Tuning a minibinder against the phosphocarrier protein HPr

A histidine marks the site studied here on the clostridial phosphocarrier protein HPr: it is the residue that carries a phosphoryl group during sugar uptake. It sits in a loop beside helices that expose methionine, leucine and isoleucine side chains.

Target sequence: MVKEKITVVNKSGIHMRPATELSKLAAGLSSDIKILSGGNEINPKSILILMSAGITKGTEIEVICEGETEEQDLKVLLEAIAGGLGEA

Starting minibinder, 85 residues long: SISEREKRRARRWLSLIKKQAKKVIADPKMSAETVKKAEIVRDAIEEEEHVIFSTKAVKTIVRQILAAGGIGDDLAKLLREIINQ

Structure prediction before any mutation:
Amino acid sequence: MVKEKITVVNKSGIHMRPATELSKLAAGLSSDIKILSGGNEINPKSILILMSAGITKGTEIEVICEGETEEQDLKVLLEAIAGGLGEA
Amino acid sequence: SISEREKRRARRWLSLIKKQAKKVIADPKMSAETVKKAEIVRDAIEEEEHVIFSTKAVKTIVRQILAAGGIGDDLAKLLREIINQ
């Protein structure tokens, strides 16, 4: 199991567009993936759960990966989140 | 804790949103981009509505859909009505 904290950079937070991008990325990875935000455990493969979490710009989240490729999968997720999930 | 009345209200709102998204998808006057957004909304609700239990969660989802913009006037009106309840 590997985990790391990261701050969301999206101006409007994890709204529908970045939620869609994150869920697609997570669904393509083989690790068991969880996001912790505000004391809540979030399945990033779920667009509705991501949007329901109300994650705003500047929110610190924790990404947790567990599996054979957990280190690589965490790195991929952190890079995508830091890059704004398809938003400039 | 979440009451059965609140769960039923949340599910009714998701059902209304899905129904309105289907109307957007079927409307030949809607742009391809608007249809794609409505398809994302419809599909997410069809696959995942069972994981949403509260009116607070639905309102948060609705705000995130509105933030994307360009979802059709009738769907946007429904979403704003939900937030104001």

Nothing here comes from the lab; every structure and outcome is a computed prediction.

In the starting model, the binder's helix 2 lies against the target's Met16, Ser46 and Leu48, and the loop after it touches target Leu48 and Ile49. Binder helix 3 covers target His15, Met16, Met51 and Ser52. Each variant carries a binder mutation and is compared with the parent sequence, meaning the best design so far.

1. Does the A44V variant lose affinity for the target? Prediction: Yes, modelled affinity falls. In binder helix 2, Ala44 rests against target Leu48. Valine reaches target Ile47 as well, but the binder's Lys37 and Ala68 lose target Met16, and its Ala67 loses target His15. The branched side chain may act as a wedge, lifting other parts of the binder away. Ala44 stays.

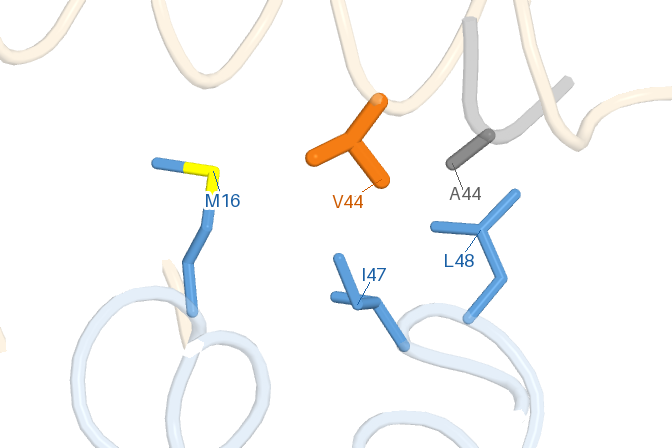
A44V beside target Met16, Ile47 and Leu48, with the old side chain in gray, the new one in orange and target residues in blue. Dashes in these pictures mark polar contacts in a single prediction; the description keeps to bonds found in a majority of the models.

2. How would you rate E48Q: helps, hurts, or neutral? Prediction: Neutral. Glu48, in binder helix 2, hydrogen-bonds to target Ser46 and to the backbone of target Ile47 and Leu48. Glutamine keeps the serine bond but gives up the backbone bonds, while in the binder's loop Phe53 takes over from Val51 and Ile52 against the target. The negative charge appears dispensable, and the parent sequence is unchanged.

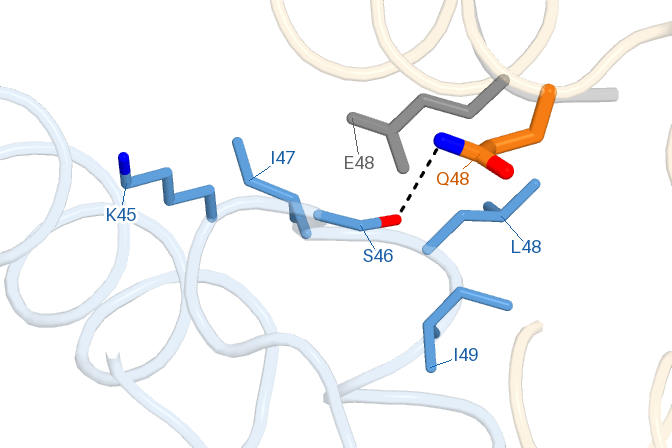
E48Q with target Ser46, Ile47, Leu48 and Ile49.

3. What is the impact of E48W on binding strength? Prediction: Computed binding strength drops sharply. The binder can no longer be placed reliably on the target, so there are no new contacts to read. A large aromatic ring probably fits badly where glutamate meets target Ser46 and the neighboring backbone.

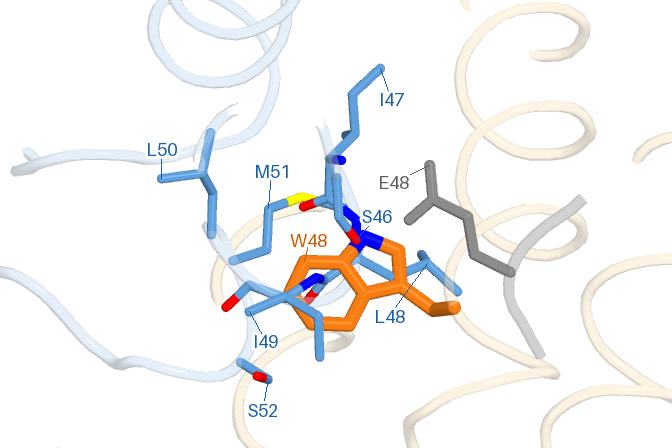
E48W laid onto the parent's pose, with target residues Ser46 through Ser52.

4. Does the A44Y variant lose affinity? Prediction: Yes, a large loss is expected. No dependable bound arrangement emerges. Since binder Ala44 touches target Leu48 with only a methyl group for a side chain, the likely problem is a lack of room for tyrosine's ring.

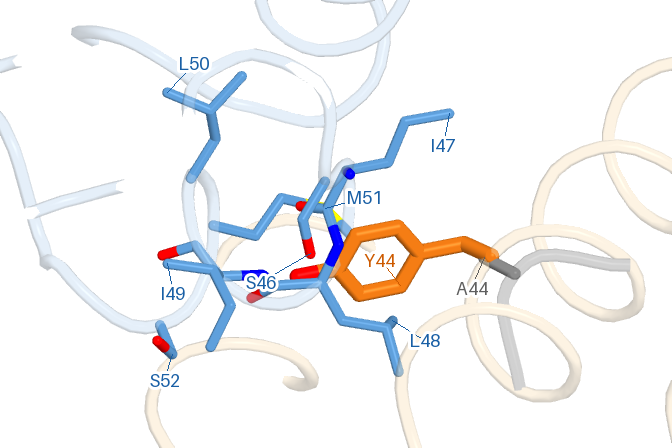
A44Y laid onto the parent's pose, with target residues Ser46 through Ser52.

5. Does Q64W help, hurt, or make no difference? Prediction: It hurts. Gln64, in binder helix 3, lies against target His15 and Met51. Tryptophan keeps both, adds target Ser12, Gly54 and Thr56, and hydrogen-bonds to the Met51 backbone. Elsewhere, binder Phe53 gains target Leu48, but binder Glu48 loses its bonds to the target backbone and binder Val51 leaves target Ile49. The extra local contact may come at the cost of how the whole binder sits.

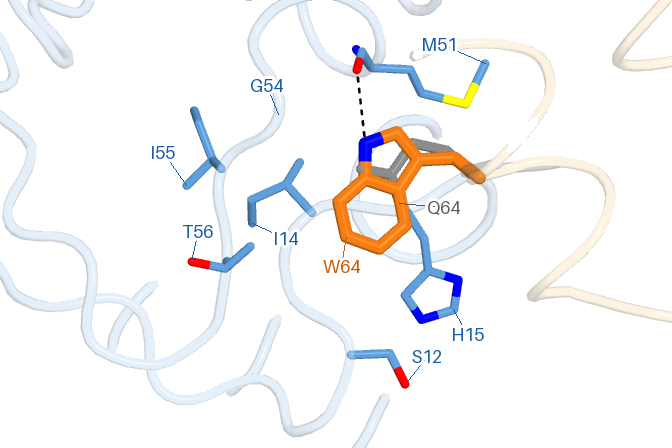
Q64W among target Ser12, His15, Met51, Gly54 and Thr56.

6. How does A44W affect the strength of binding? Prediction: Modelled binding is far weaker. With tryptophan in place of the alanine facing target Leu48, the complex has no trustworthy structure. Valine, tyrosine and tryptophan together suggest a tight size limit on this part of binder helix 2, with the rings costing most.

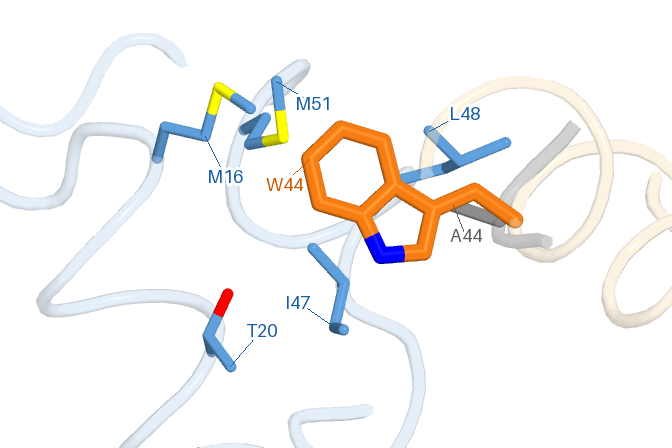
A44W with target Met16, Thr20, Ile47, Leu48 and Met51.

7. Is affinity for the target lost in the E48I variant? Prediction: Yes, computed affinity falls steeply. The binder's placement becomes uncertain. Isoleucine cannot make glutamate's side-chain hydrogen bonds, and like tryptophan it brings hydrophobic bulk to the polar spot at target Ser46. That bulk is a plausible cause, though no contacts are available to confirm it.

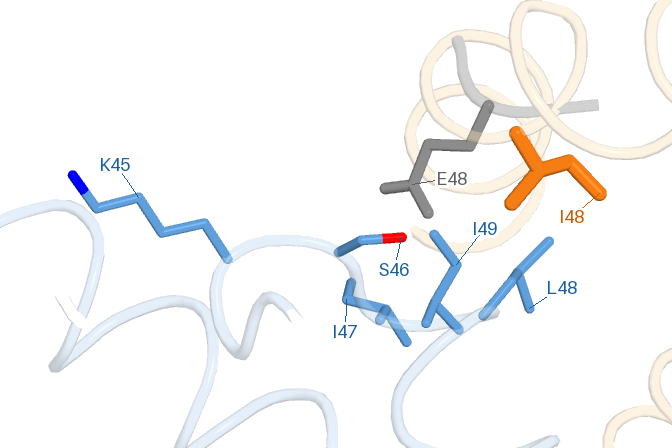
E48I beside target residues Lys45 through Ile49.

8. How would you rate V41D: helps, hurts, or neutral? Prediction: It hurts badly. Val41, in binder helix 2, only grazes target Met16, yet aspartate here leaves no reliable model of the complex. A charge may be costly so near the methionine, or it may disturb the binder's own packing. The starting design is still the parent sequence.

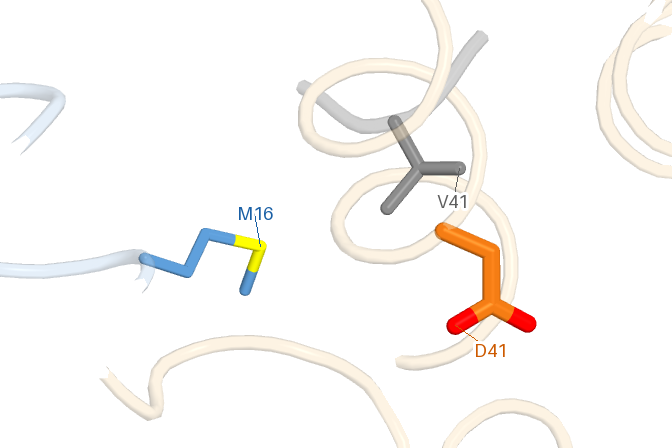
V41D laid onto the parent's pose, with target Met16.

9. What does Q64A do to binding strength? Prediction: Computed binding strength increases greatly. Alanine keeps glutamine's contacts with target His15 and Met51, and its backbone now hydrogen-bonds to the backbone of target Met16. Binder Phe53 settles onto target Leu48, Ile49 and Ser52, while binder Glu48 gives up its backbone bonds and its packing against target Ser46. A short side chain seems to let helix 3 approach closely enough for the main chains to meet. Q64A joins the parent sequence.

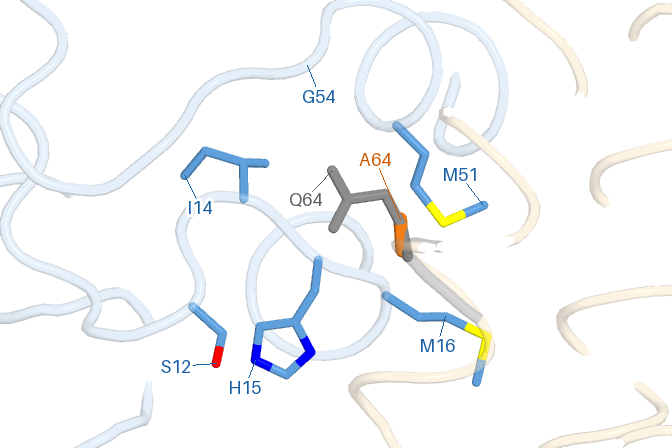
Q64A with target Ser12, Ile14, His15, Met16, Met51 and Gly54.

10. Does the F53M variant lose affinity for the target? Prediction: Yes, the expected loss is large. From the binder's loop, Phe53 spans target Leu48, Ile49 and Ser52, whereas methionine reaches only Leu48. Both side chains are hydrophobic, so shape probably matters: a broad, rigid ring covers this patch better than a thin, flexible chain. Phe53 stays.

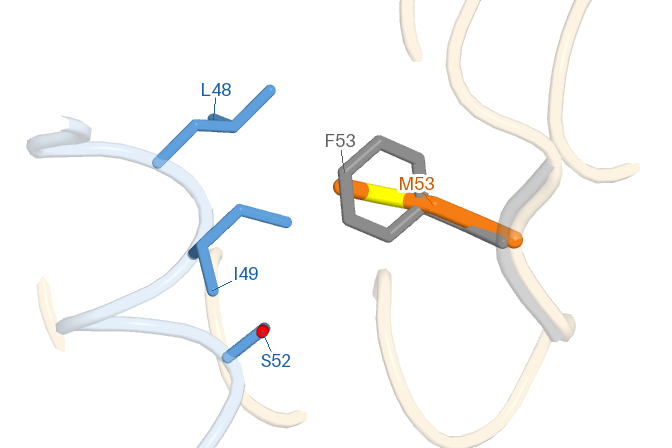
F53M against target Leu48, Ile49 and Ser52.

11. Is T60N helpful, harmful, or neutral? Prediction: Helpful. Thr60, in binder helix 3, simply touches target Ser52. Asparagine keeps that contact, hydrogen-bonds to the serine's backbone and extends to target Gly54. Its amide reaches farther than threonine's hydroxyl, which likely suits the exposed backbone near the end of the target helix. The parent sequence now carries Q64A/T60N.

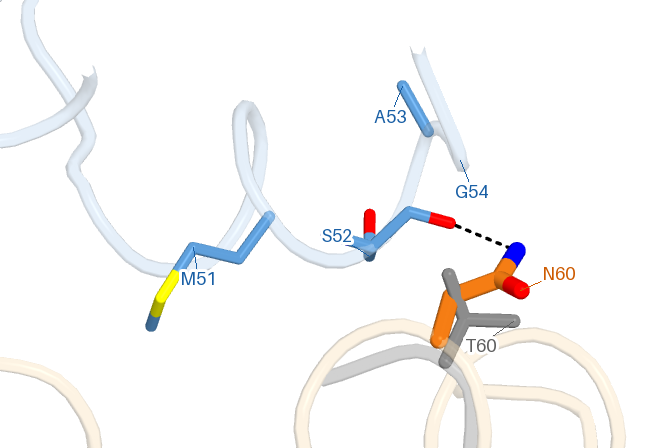
T60N beside target Met51, Ser52, Ala53 and Gly54.

12. What is the impact of E48G on binding strength? Prediction: Modelled binding strength is essentially unaffected. Glycine loses the hydrogen bond to target Ser46 and hardly reaches target Leu48, while binder Val41 gains contact with target Met16. Since the side chain can go altogether, tryptophan and isoleucine probably suffer from the bulk they add more than from the bonds they remove. The parent sequence keeps Glu48.

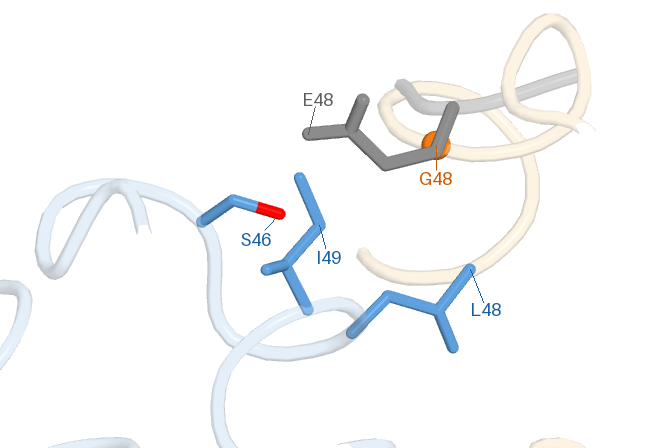
E48G with target Ser46, Leu48 and Ile49.

13. Does the K37Y variant lose affinity? Prediction: No, computed affinity stays about the same. In binder helix 2, tyrosine retains lysine's contact with target Met16 and adds target Arg17. That arginine also gains a salt bridge to binder Glu33 and a hydrogen bond to the backbone of binder Ala68. The contacts do not explain why these additions bring no benefit, and the mutation is not carried forward.

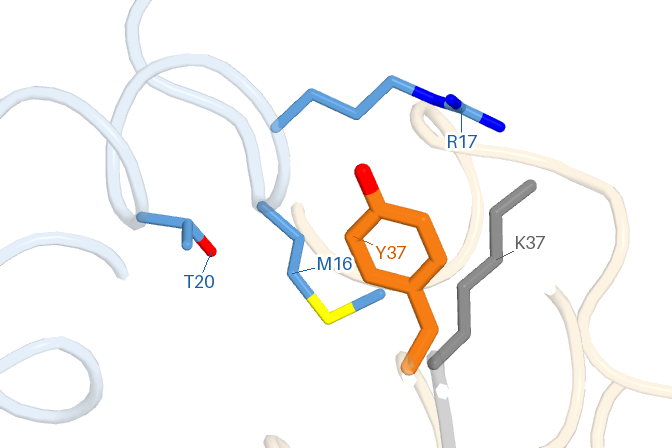
K37Y near target Met16, Arg17 and Thr20.

14. How would you rate A64L: helps, hurts, or neutral? Prediction: It hurts a great deal. Leucine touches target Ile14 and Gly54 as well as His15 and Met51, but the backbone bond to target Met16 disappears. Binder Ala67 and Ala68 also leave the target, and new contacts from binder Val41 and Ile45 do not compensate. As with glutamine and tryptophan, a larger side chain seems to keep helix 3 from its closest fit.

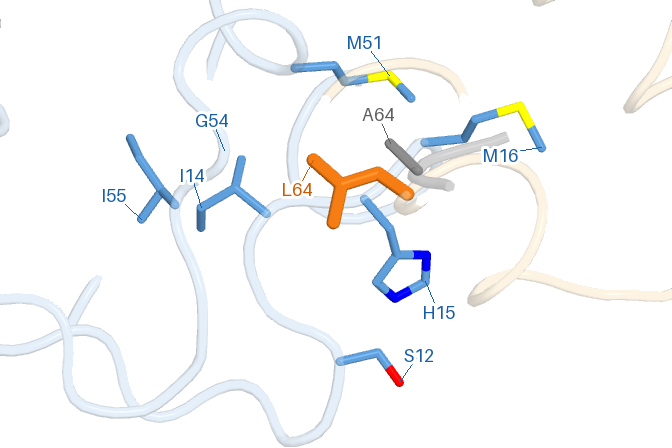
A64L among target Ile14, His15, Met16, Met51 and Gly54.

15. How does A68S affect the strength of binding? Prediction: Expected binding strength is about unchanged. In binder helix 3, serine rests on target Met16 just as alanine does. It is apparently small enough to fit, but its hydroxyl finds no new partner on the target. Ala68 stays.

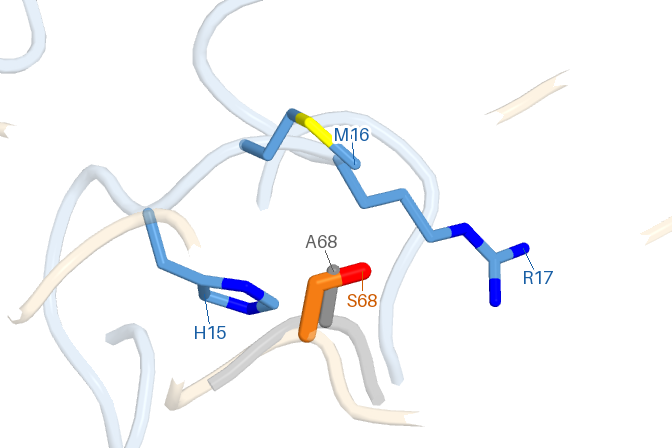
A68S beside target His15, Met16 and Arg17.

16. Is affinity for the target lost in the E47N variant? Prediction: No, modelled affinity is preserved. Neither glutamate nor asparagine makes lasting contact with the target from this position in binder helix 2, which probably explains why removing the charge matters so little. The parent sequence keeps Glu47.

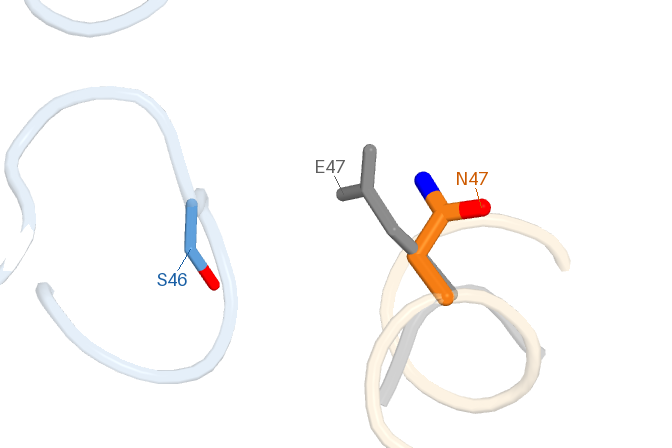
E47N with target Ser46.

17. Does A67N help, hurt, or make no difference? Prediction: It makes little difference. Ala67, in binder helix 3, touches target His15, and asparagine keeps that contact while adding target Ser12. The position seems to have room for a modest polar group without rewarding it, so Ala67 remains.

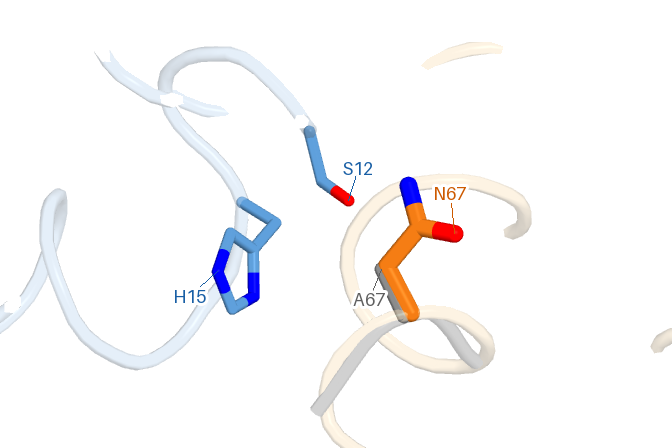
A67N beside target Ser12 and His15.

18. What does I61Q do to binding strength? Prediction: Computed binding strength decreases severely. Ile61, in binder helix 3, nestles among target Leu48, Met51 and Ser52, and with glutamine no convincing complex forms in the model. Burying an amide in this largely nonpolar patch would likely strip it of water without supplying enough hydrogen bonds in return. Ile61 stays.

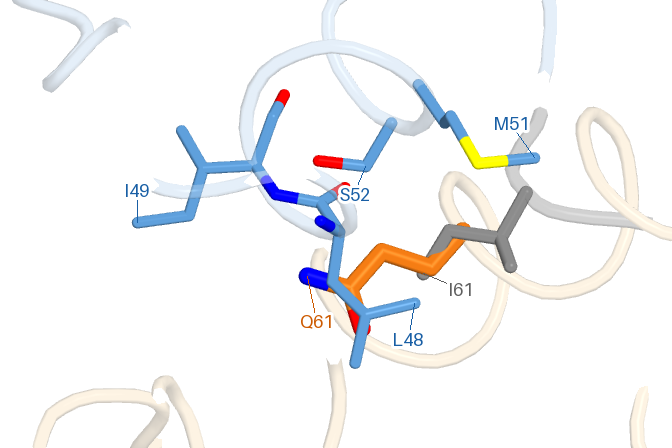
I61Q with target Leu48, Ile49, Met51 and Ser52.

The best design overall is Q64A/T60N, which has a confidently modelled interface and is predicted to bind far better than the starting design.

Its sequence: SISEREKRRARRWLSLIKKQAKKVIADPKMSAETVKKAEIVRDAIEEEEHVIFSTKAVKNIVRAILAAGGIGDDLAKLLREIINQ

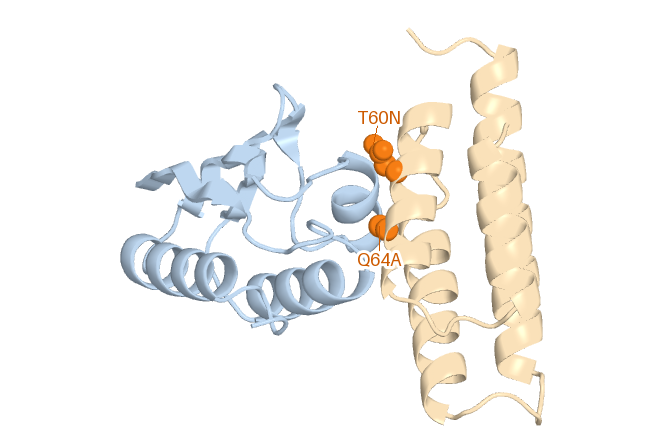
The whole final complex, with the target in pale blue, the binder in pale orange and the Q64A/T60N side chains as orange spheres.

Against this target, the predictions favor close hydrophobic packing over its Leu48, Ile49 and Met51, supplied by a branched nonpolar side chain at binder position 61 and an aromatic ring at 53. They favor alanine where the binder's helices appear to come closest: at 44, facing target Ile47 and Leu48, and at 64, where the backbone can bond to target Met16. At binder position 60, they favor an asparagine that reaches the backbone of target Ser52.

Binder positions 37, 47, 67 and 68 tolerate the mutations tried, and 48 accepts glutamate, glutamine or glycine. The changes to avoid in the binder are larger side chains at 44 or 64, hydrophobic bulk at 48, a negative charge at 41, a polar amide at 61 and loss of the ring at 53. In these predictions, a close overall fit counts for more than extra contacts from a bigger side chain.